# Side-chain swaps in a nanobody against receptor-type tyrosine-protein phosphatase S

This site asks one binding surface to handle several kinds of chemistry. Its strands offer backbone hydrogen bonds, while the strands and a neighboring loop mix aromatic and aliphatic side chains with charges of both signs. A binder has to cover the nonpolar parts without stranding polar groups away from water.

The target is a fibronectin type-III domain of human receptor-type tyrosine-protein phosphatase S: PPRKVEAEALNATAIRVLWRSPAPGRQHGQIRGYQVHYVRMEGAEARGPPRIKDVMLADAQWETDDTAEYEMVITNLQPETAYSITVAAYTMKGDGARSKPKVVVTKGA

The starting binder is a 115-residue nanobody: QLQLVESGGGLVQAGGSMRLSCAASRNFDVSEWGWHRQAPGKQRELVAKIREELKAYADSVKGRFTISRDNTKNTVYLQMNSLKVEDTAVYYCAARLEGELEIYWGQGTQVTVSS

Backbone model:
Amino acid sequence: PPRKVEAEALNATAIRVLWRSPAPGRQHGQIRGYQVHYVRMEGAEARGPPRIKDVMLADAQWETDDTAEYEMVITNLQPETAYSITVAAYTMKGDGARSKPKVVVTKGA
Amino acid sequence: QLQLVESGGGLVQAGGSMRLSCAASRNFDVSEWGWHRQAPGKQRELVAKIREELKAYADSVKGRFTISRDNTKNTVYLQMNSLKVEDTAVYYCAARLEGELEIYWGQGTQVTVSS
């Protein structure tokens, strides 16, 4: 799974998600992209299905490196609402394991 | 043919700021932009890249540099703040066109940070 996943509320409707690539290994060649899954929470329970923001990376010659930190901002969120966030990498064999969930509450409107 | 035109380099004192720009020919749809740099005696390294909503930064520049794009001008920018002597390098713009695998490189622009 992606490493060092962090999330922070930017404002009432947006959360910044940061992560690093999964630990180096020979599993399935290069990572092709990432999915950020997020779902609204009430207490400990998810409300509804997870939503996904997904981005494909450029091909291998450009991206290989585990020293970069990736950043994505999730927008159009509800104020004062908790979201559970996970990140997974795509490989040639499909989706990798998801990161451990991070719960973040958006700010007030 | 795709042309990348870089501008903005030069000499700056440590602690200072500088902004680089790179514009692509108008009739090309760039899907991903990158900035790379090569210091003397070192290999070219990624500095920052942007594709759609996704940005990535090298650890050495995180928090100090910001990549952004303006699709209406087919241009990418690199805002470099809190510059250090070790940021001295030739900075290269890179672009990948929508639907293509090939990476196109600019000629590079020198950035020199003096103490």

All structures here are computed, so every effect on binding is a prediction rather than a measurement. Numbering is sequential along each chain, with no antibody scheme. Each round makes swaps in the incumbent, the best binder so far.

## Round 1: K55R, A56V, R96M

In the binder's CDR2, Lys55 pairs backbones with target Glu71 and Ala56 rests on target Tyr70. In CDR3, Arg96 touches target Ala58. With these swaps built in, the target is predicted to find the binder a tighter partner, and the variant becomes the incumbent.

Arg55 and Val56 keep their predecessors' contacts, while Met96 moves onto target Trp62. A flexible nonpolar chain plausibly suits that indole, though this round cannot apportion the credit.

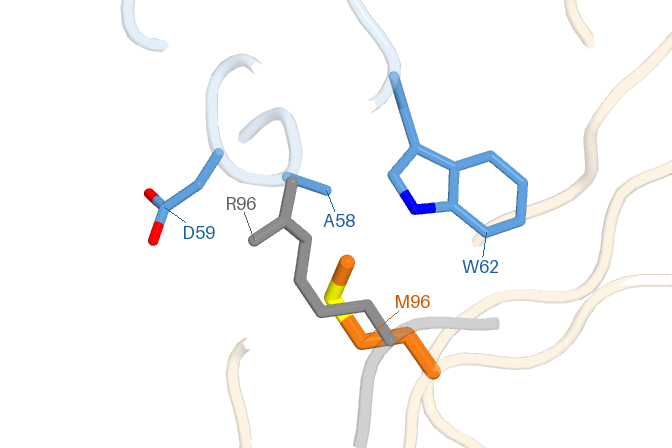
R96M beside target Ala58, Asp59 and Trp62, with the old side chain gray, the new one orange and target residues blue. Only one of the repeated predictions is pictured each time, with dashes for its possible hydrogen bonds; a bond that most other predictions lack is treated as absent in the text.

## Round 2: K49F, L54K

Binder Lys49 lies against target Trp62 and hydrogen-bonds to its backbone. Binder Leu54 sits among target Trp19, Val55 and Tyr70. Predicted affinity: a steep decline from the incumbent.

The variant has no reliable placement on the target. Putting a charge in a hydrophobic patch is a likely cost, and phenylalanine cannot supply lysine's hydrogen bond.

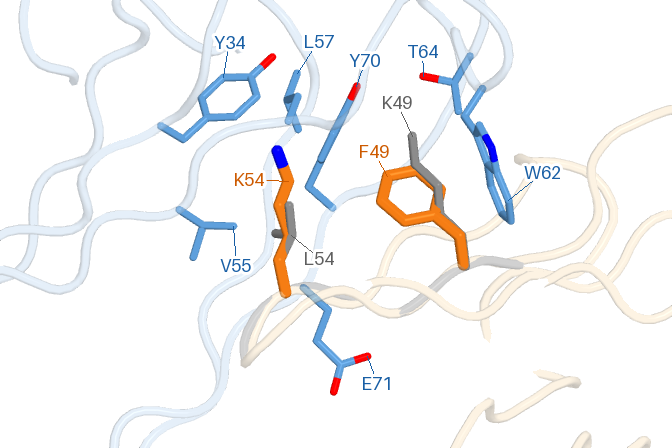
L54K and K49F laid onto the earlier design's pose, near target Val55, Trp62 and Tyr70.

## Round 3: E32F, V56W, L101F

The binder's Glu32, in CDR1, touches target Trp62, its Val56 meets target Tyr70, and its Leu101, in CDR3, meets target Asp59. The variant's modelled binding falls far short of the incumbent's.

No trustworthy complex emerges. Three larger aromatics may crowd the interface, but none can be blamed individually.

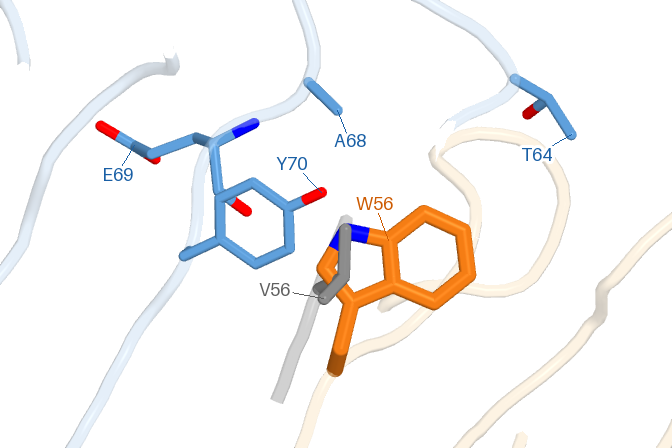
V56W with target Thr64, Ala68, Glu69 and Tyr70.

## Round 4: E53V, L101F

Binder Glu53, in CDR2, forms a salt bridge with target Lys53, and binder Leu101 leans on target Asp59. The computed effect on binding is detrimental, so neither swap is kept.

Val53 touches target Met72, Phe101 stays on target Asp59, and binder Val56 gains target Thr64. The added packing probably fails to repay the lost charge pair, although Phe101 may contribute to the drop.

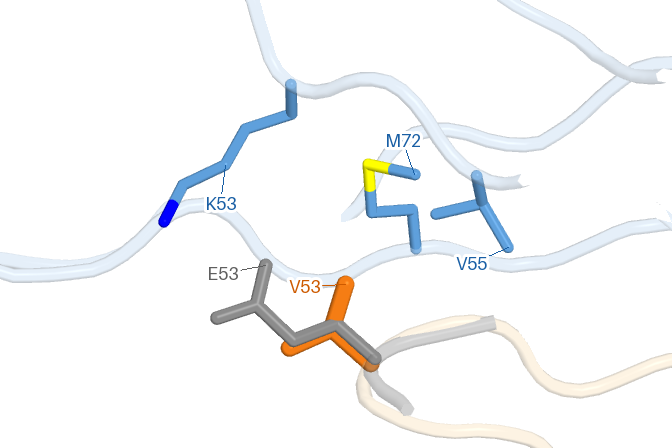
E53V with target Lys53, Val55 and Met72.

## Round 5: R51N, E53Y

In CDR2, binder Arg51 hydrogen-bonds to the backbone of target Met56, and binder Glu53 pairs with target Lys53. Per the model, binding moves sharply downward from the incumbent.

The binder's position is now too uncertain to read contacts. Tyrosine cannot form the salt bridge and asparagine may be too short to reach the backbone, so both polar links could fail together.

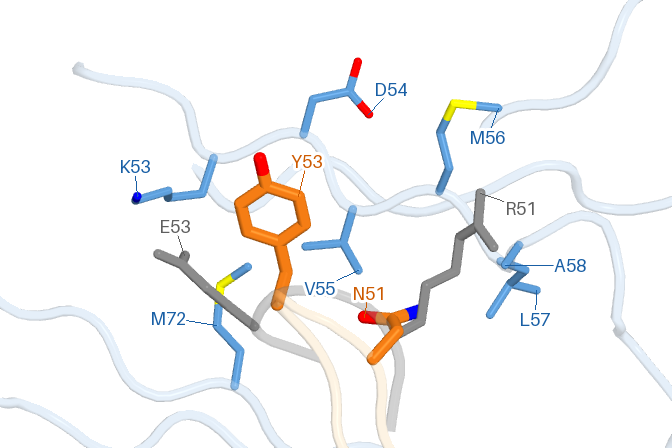
E53Y and R51N near target Lys53, Val55, Met56 and Met72.

## Round 6: E32M

Binder Glu32 rests against target Trp62. If E32M is engineered in, the target is expected to find the binder a looser partner, and the incumbent stays.

Met32 still touches the same tryptophan, so the contacts do not explain the loss. Since methionine is of similar length, the carboxylate itself may matter here.

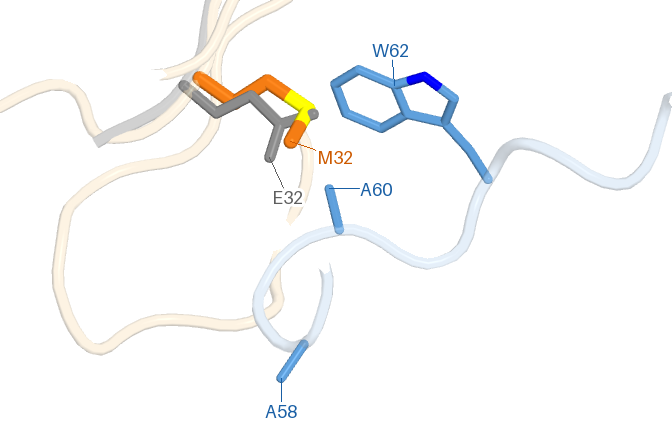
E32M with target Ala58, Ala60 and Trp62.

## Round 7: K49V, V56I, I103L

Binder Lys49 touches and hydrogen-bonds to target Trp62, binder Val56 contacts target Tyr70, and Ile103 in CDR3 covers target Gln61 and Trp62. Predicted affinity: no real departure from the incumbent, which is retained.

Val49 meets target Gln61 and Trp62, Ile56 spans target Trp62 and Tyr70, and Leu103 meets target Ala60 and Gln61. Binder Leu46 joins the tryptophan as binder Met96 leaves it for target Ala60. The rearranged packing may offset the lost hydrogen bond.

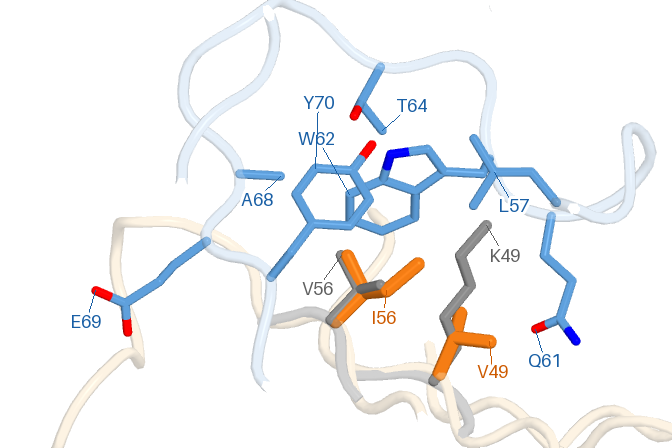
V56I and K49V near target Gln61, Trp62 and Tyr70.

## Round 8: R51I, L101N

Binder Arg51 reaches the backbone of target Met56, and binder Leu101 lies against target Asp59. This variant's predicted binding outperforms the incumbent's, and both swaps carry forward.

Ile51 trades the hydrogen bond for nonpolar contact with target Val55, while Asn101 only grazes target Asp59 and Gln61. The gain could come from that packing, from replacing a greasy side chain beside an acid, or from both.

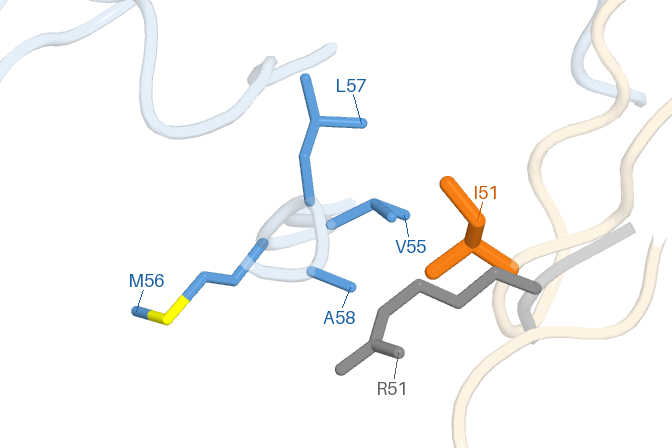
R51I with target Val55, Met56, Leu57 and Ala58.

## Round 9: R55K, N101F, E102D

Binder Arg55 pairs backbones with target Glu71. In CDR3, Asn101 brushes target Asp59 and Gln61, and binder Glu102 has no lasting contact. The modelled effect on binding is unfavorable, and the swaps are dropped.

Lys55 keeps the backbone bond, Asp102 stays unengaged, and Phe101 settles on target Asp59. A nonpolar ring beside a carboxylate may be a poor match, as in round 4, but neither round isolates it.

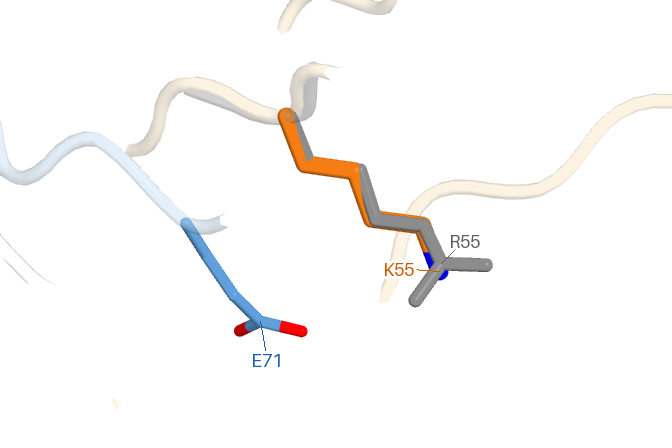
R55K beside target Glu71.

## Round 10: V30I

Binder Val30, in CDR1, makes no persistent contact with the target. Per the model, binding moves neither up nor down to any clear degree, and the incumbent keeps valine.

Ile30 is equally uninvolved, which probably explains why the extra carbon matters so little.

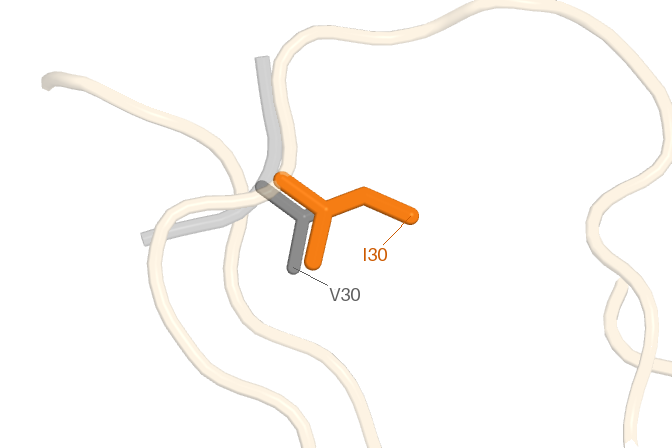
V30I, with no target residue near enough to draw.

## Round 11: L54I, A94M, E102L

Binder Leu54 nestles among target Trp19, Val55, Tyr70 and Met72. In CDR3, Ala94 touches target Trp62, while binder Glu102 lacks a steady partner. With these swaps in place, the target is predicted to find the binder a far looser partner.

The variant finds no dependable binding position. Isoleucine branches closer to the backbone and may fit the patch badly, while methionine may crowd the tryptophan.

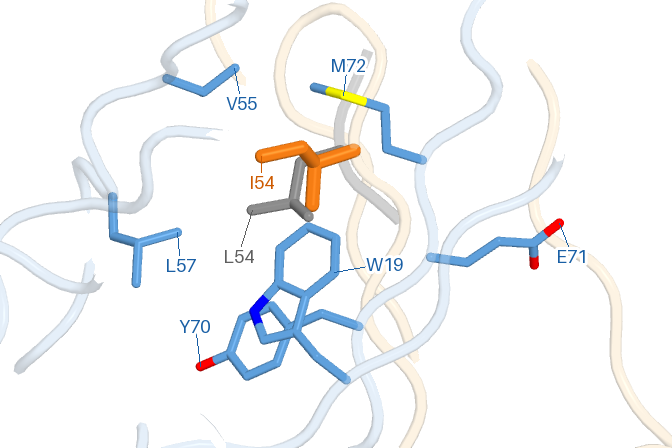
L54I among target Trp19, Val55, Tyr70 and Met72.

## Round 12: E32Y, M96L, N101R

In this incumbent, binder Glu32 touches target Ala58 and Trp62, binder Met96 touches target Ala58, and binder Asn101 skims target Asp59 and Gln61. Predicted affinity: a large decline from the incumbent.

The complex is too uncertain to show a cause. All three positions face the same target loop, whose fit may be upset by a bulky ring, a branched chain or a new charge.

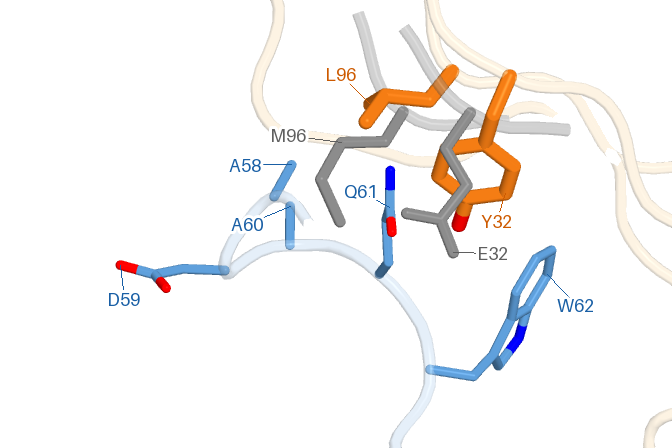
E32Y and M96L beside the target loop from Ala58 to Trp62.

## Round 13: E53R, L54Y, I103F

Binder Glu53 touches and charge-pairs with target Lys53, binder Leu54 fills the hydrophobic patch, and binder Ile103 lies on target Gln61 and Trp62. The variant's computed binding underperforms the incumbent's by a wide margin.

No credible bound arrangement results. Arginine would face a like charge and both aromatics need more room, so repulsion and crowding are each plausible.

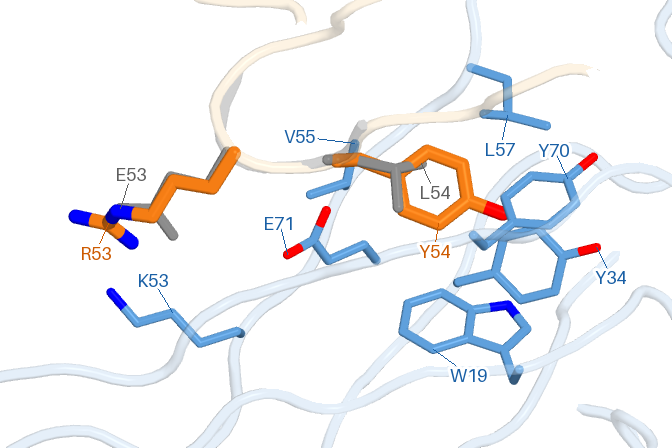
L54Y and E53R laid onto the earlier design's pose, near target Trp19, Lys53, Val55 and Tyr70.

## Round 14: I103T

Binder Ile103 presses against target Gln61 and Trp62. The predicted effect of I103T on binding is strongly favorable, and this variant becomes the incumbent.

Thr103 still lies against target Trp62 and now also hydrogen-bonds to it. Binder Glu32 and Lys49 both gain hydrogen bonds to that residue's backbone, Glu32 also reaches target Gln61, and binder Ile51 leaves target Val55. As the only swap, I103T earns the credit. Threonine keeps a branched shape while adding a hydroxyl, which seems to seat the target loop better among its polar partners.

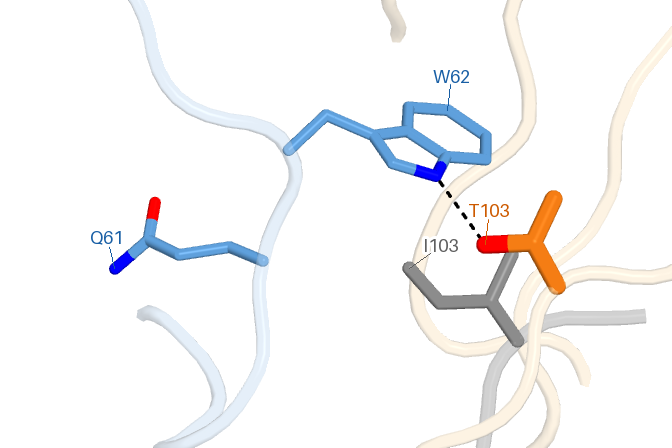
I103T with target Gln61 and Trp62.

## Round 15: R55K, M96R

Binder Arg55 now adds packing and a salt bridge to its backbone bond with target Glu71. Binder Met96 spans target Ala60, Gln61 and Trp62. Per the model, restoring the two starting residues moves binding steeply downward.

Lys55 retains only the backbone bond, and Arg96 touches only target Trp62. Binder Glu32 and Lys49 lose their hydrogen bonds to that residue, although binder Ile51 regains target Val55. Both the strand and loop contacts appear weakened, in unknown shares.

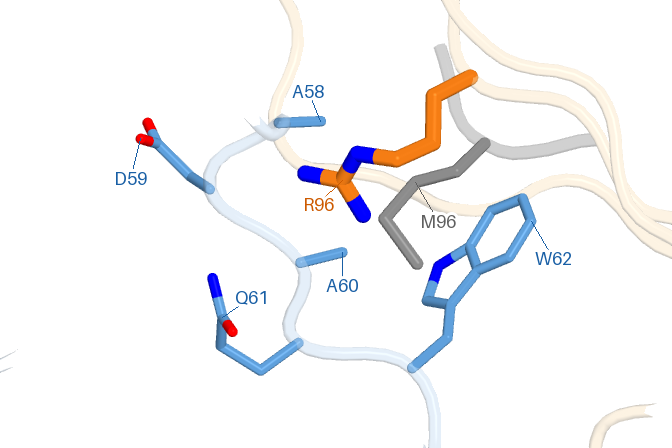
M96R beside target Ala60, Gln61 and Trp62.

## Round 16: L54I, A94M

Binder Leu54 still contacts target Trp19, Val55, Tyr70 and Met72, and binder Ala94 adjoins target Trp62. If this pair is engineered in, the target is expected to find the binder a much looser partner.

As in round 11, the binder cannot be placed reliably, this time with its Glu102 untouched. The pair is thus damaging enough without E102L, though altered branching and added bulk remain entangled.

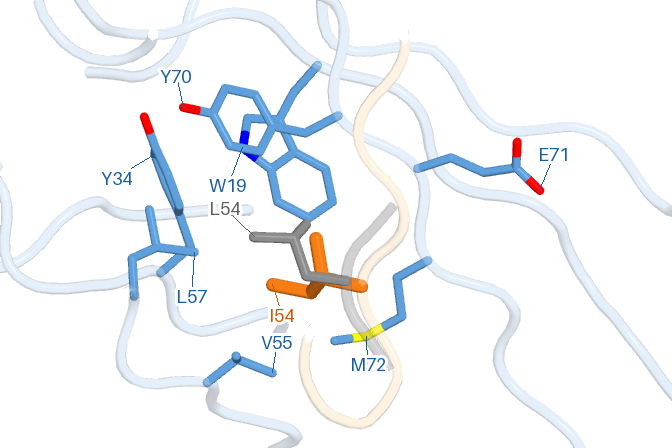
L54I with target Trp19, Tyr34, Val55, Tyr70 and Met72.

## Round 17: E32H, V56Y, A95V

Binder Glu32 touches target Gln61 and Trp62, hydrogen-bonding to the latter's backbone. Binder Val56 rests on target Tyr70, and Ala95 in CDR3 scarcely reaches target Trp62. Predicted affinity: a severe decline from the incumbent.

His32 contacts target Leu57, Ala58 and Trp62 without the hydrogen bond, Tyr56 spreads over target Thr64, Ala68 and Tyr70, and Val95 stays peripheral. Binder Lys62 gains a salt bridge to target Glu69, but binder Arg55 loses its own to target Glu71, and binder Leu54 leaves target Met72. Broader packing apparently fails to replace the specific interactions lost.

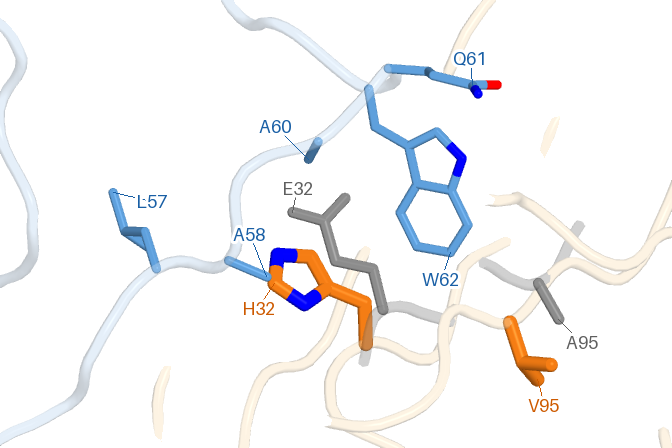
E32H and A95V near target Leu57, Ala58, Gln61 and Trp62.

## Round 18: A94W

Binder Ala94 sits against target Trp62. The A94W variant's modelled binding greatly underperforms the incumbent's.

Trp94 makes no sustained target contact. Binder Glu32 and framework His36 both lose target Trp62, with Glu32 bonding to the backbone of target Ala58 instead. Alanine's small size probably leaves the space that the target's indole occupies.

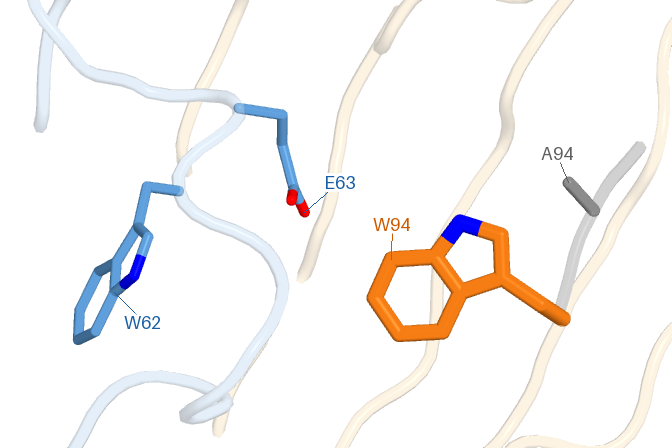
A94W with target Trp62 and Glu63.

## Round 19: E53Q, R55H, A95W

Binder Glu53 and Arg55 form salt bridges with target Lys53 and Glu71, respectively, while binder Ala95 just brushes target Trp62. The computed effect on binding is strongly detrimental.

Gln53 touches target Met72, which binder Leu54 loses. His55 keeps only the backbone bond, and Trp95 remains marginal. The loss of both salt bridges is a likely cause, though the bulk of Trp95 could also matter.

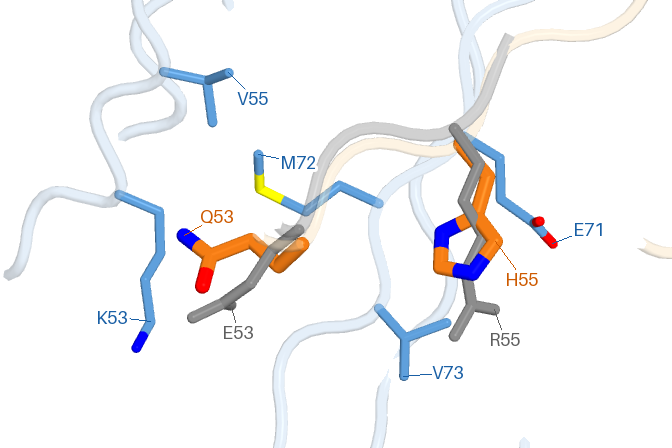
R55H and E53Q near target Lys53, Glu71 and Met72.

## The resulting design and what the target wants

The best design is the incumbent from round 14, carrying R51I, K55R, A56V, R96M, L101N and I103T. It is predicted to bind far better than the start, and its interface is modelled with confidence.

Final sequence: QLQLVESGGGLVQAGGSMRLSCAASRNFDVSEWGWHRQAPGKQRELVAKIIEELRVYADSVKGRFTISRDNTKNTVYLQMNSLKVEDTAVYYCAAMLEGENETYWGQGTQVTVSS

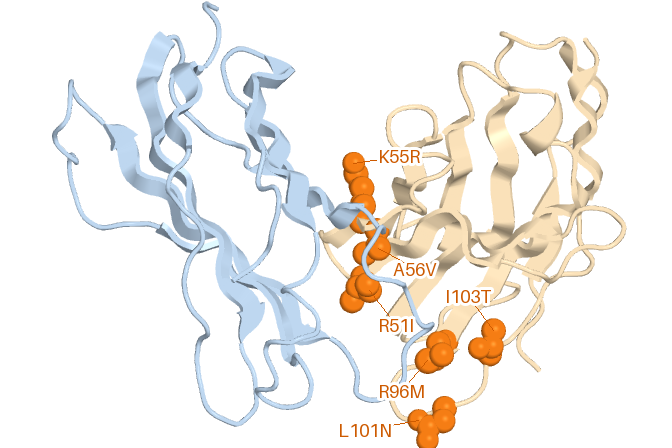
The whole final complex, with the target pale blue, the binder pale orange and side chains that differ from the start as orange spheres.

The predictions favor a close-fitting, partly polar pocket around target Trp62. On the binder, His36, a small Ala94 and a flexible, nonpolar Met96 supply packing, while Glu32, Lys49 and Thr103 add hydrogen bonds. Single swaps support glutamate over methionine at 32, alanine over tryptophan at 94 and threonine over isoleucine at 103. Position 49 tolerates valine in one combination.

Along the target's strands, binder residues 55 and 57 pair backbones with target Glu71 and Glu69. Here the predictions favor binder Leu54 in the hydrophobic patch, a modest aliphatic residue at 56 against target Tyr70, and complementary charges from binder Glu53 and Arg55. Binder Ile51 and Asn101, which end up against target Leu57 and Ala60, are supported only as a pair.

The models argue against bulk at binder position 94 and against removing the charge pairs. Variants that replace Leu54 or put aromatics at 32, 56 or 101 also fare poorly, though always alongside other swaps. At this site, predicted binding follows fit and well-placed polar partners more than side-chain size.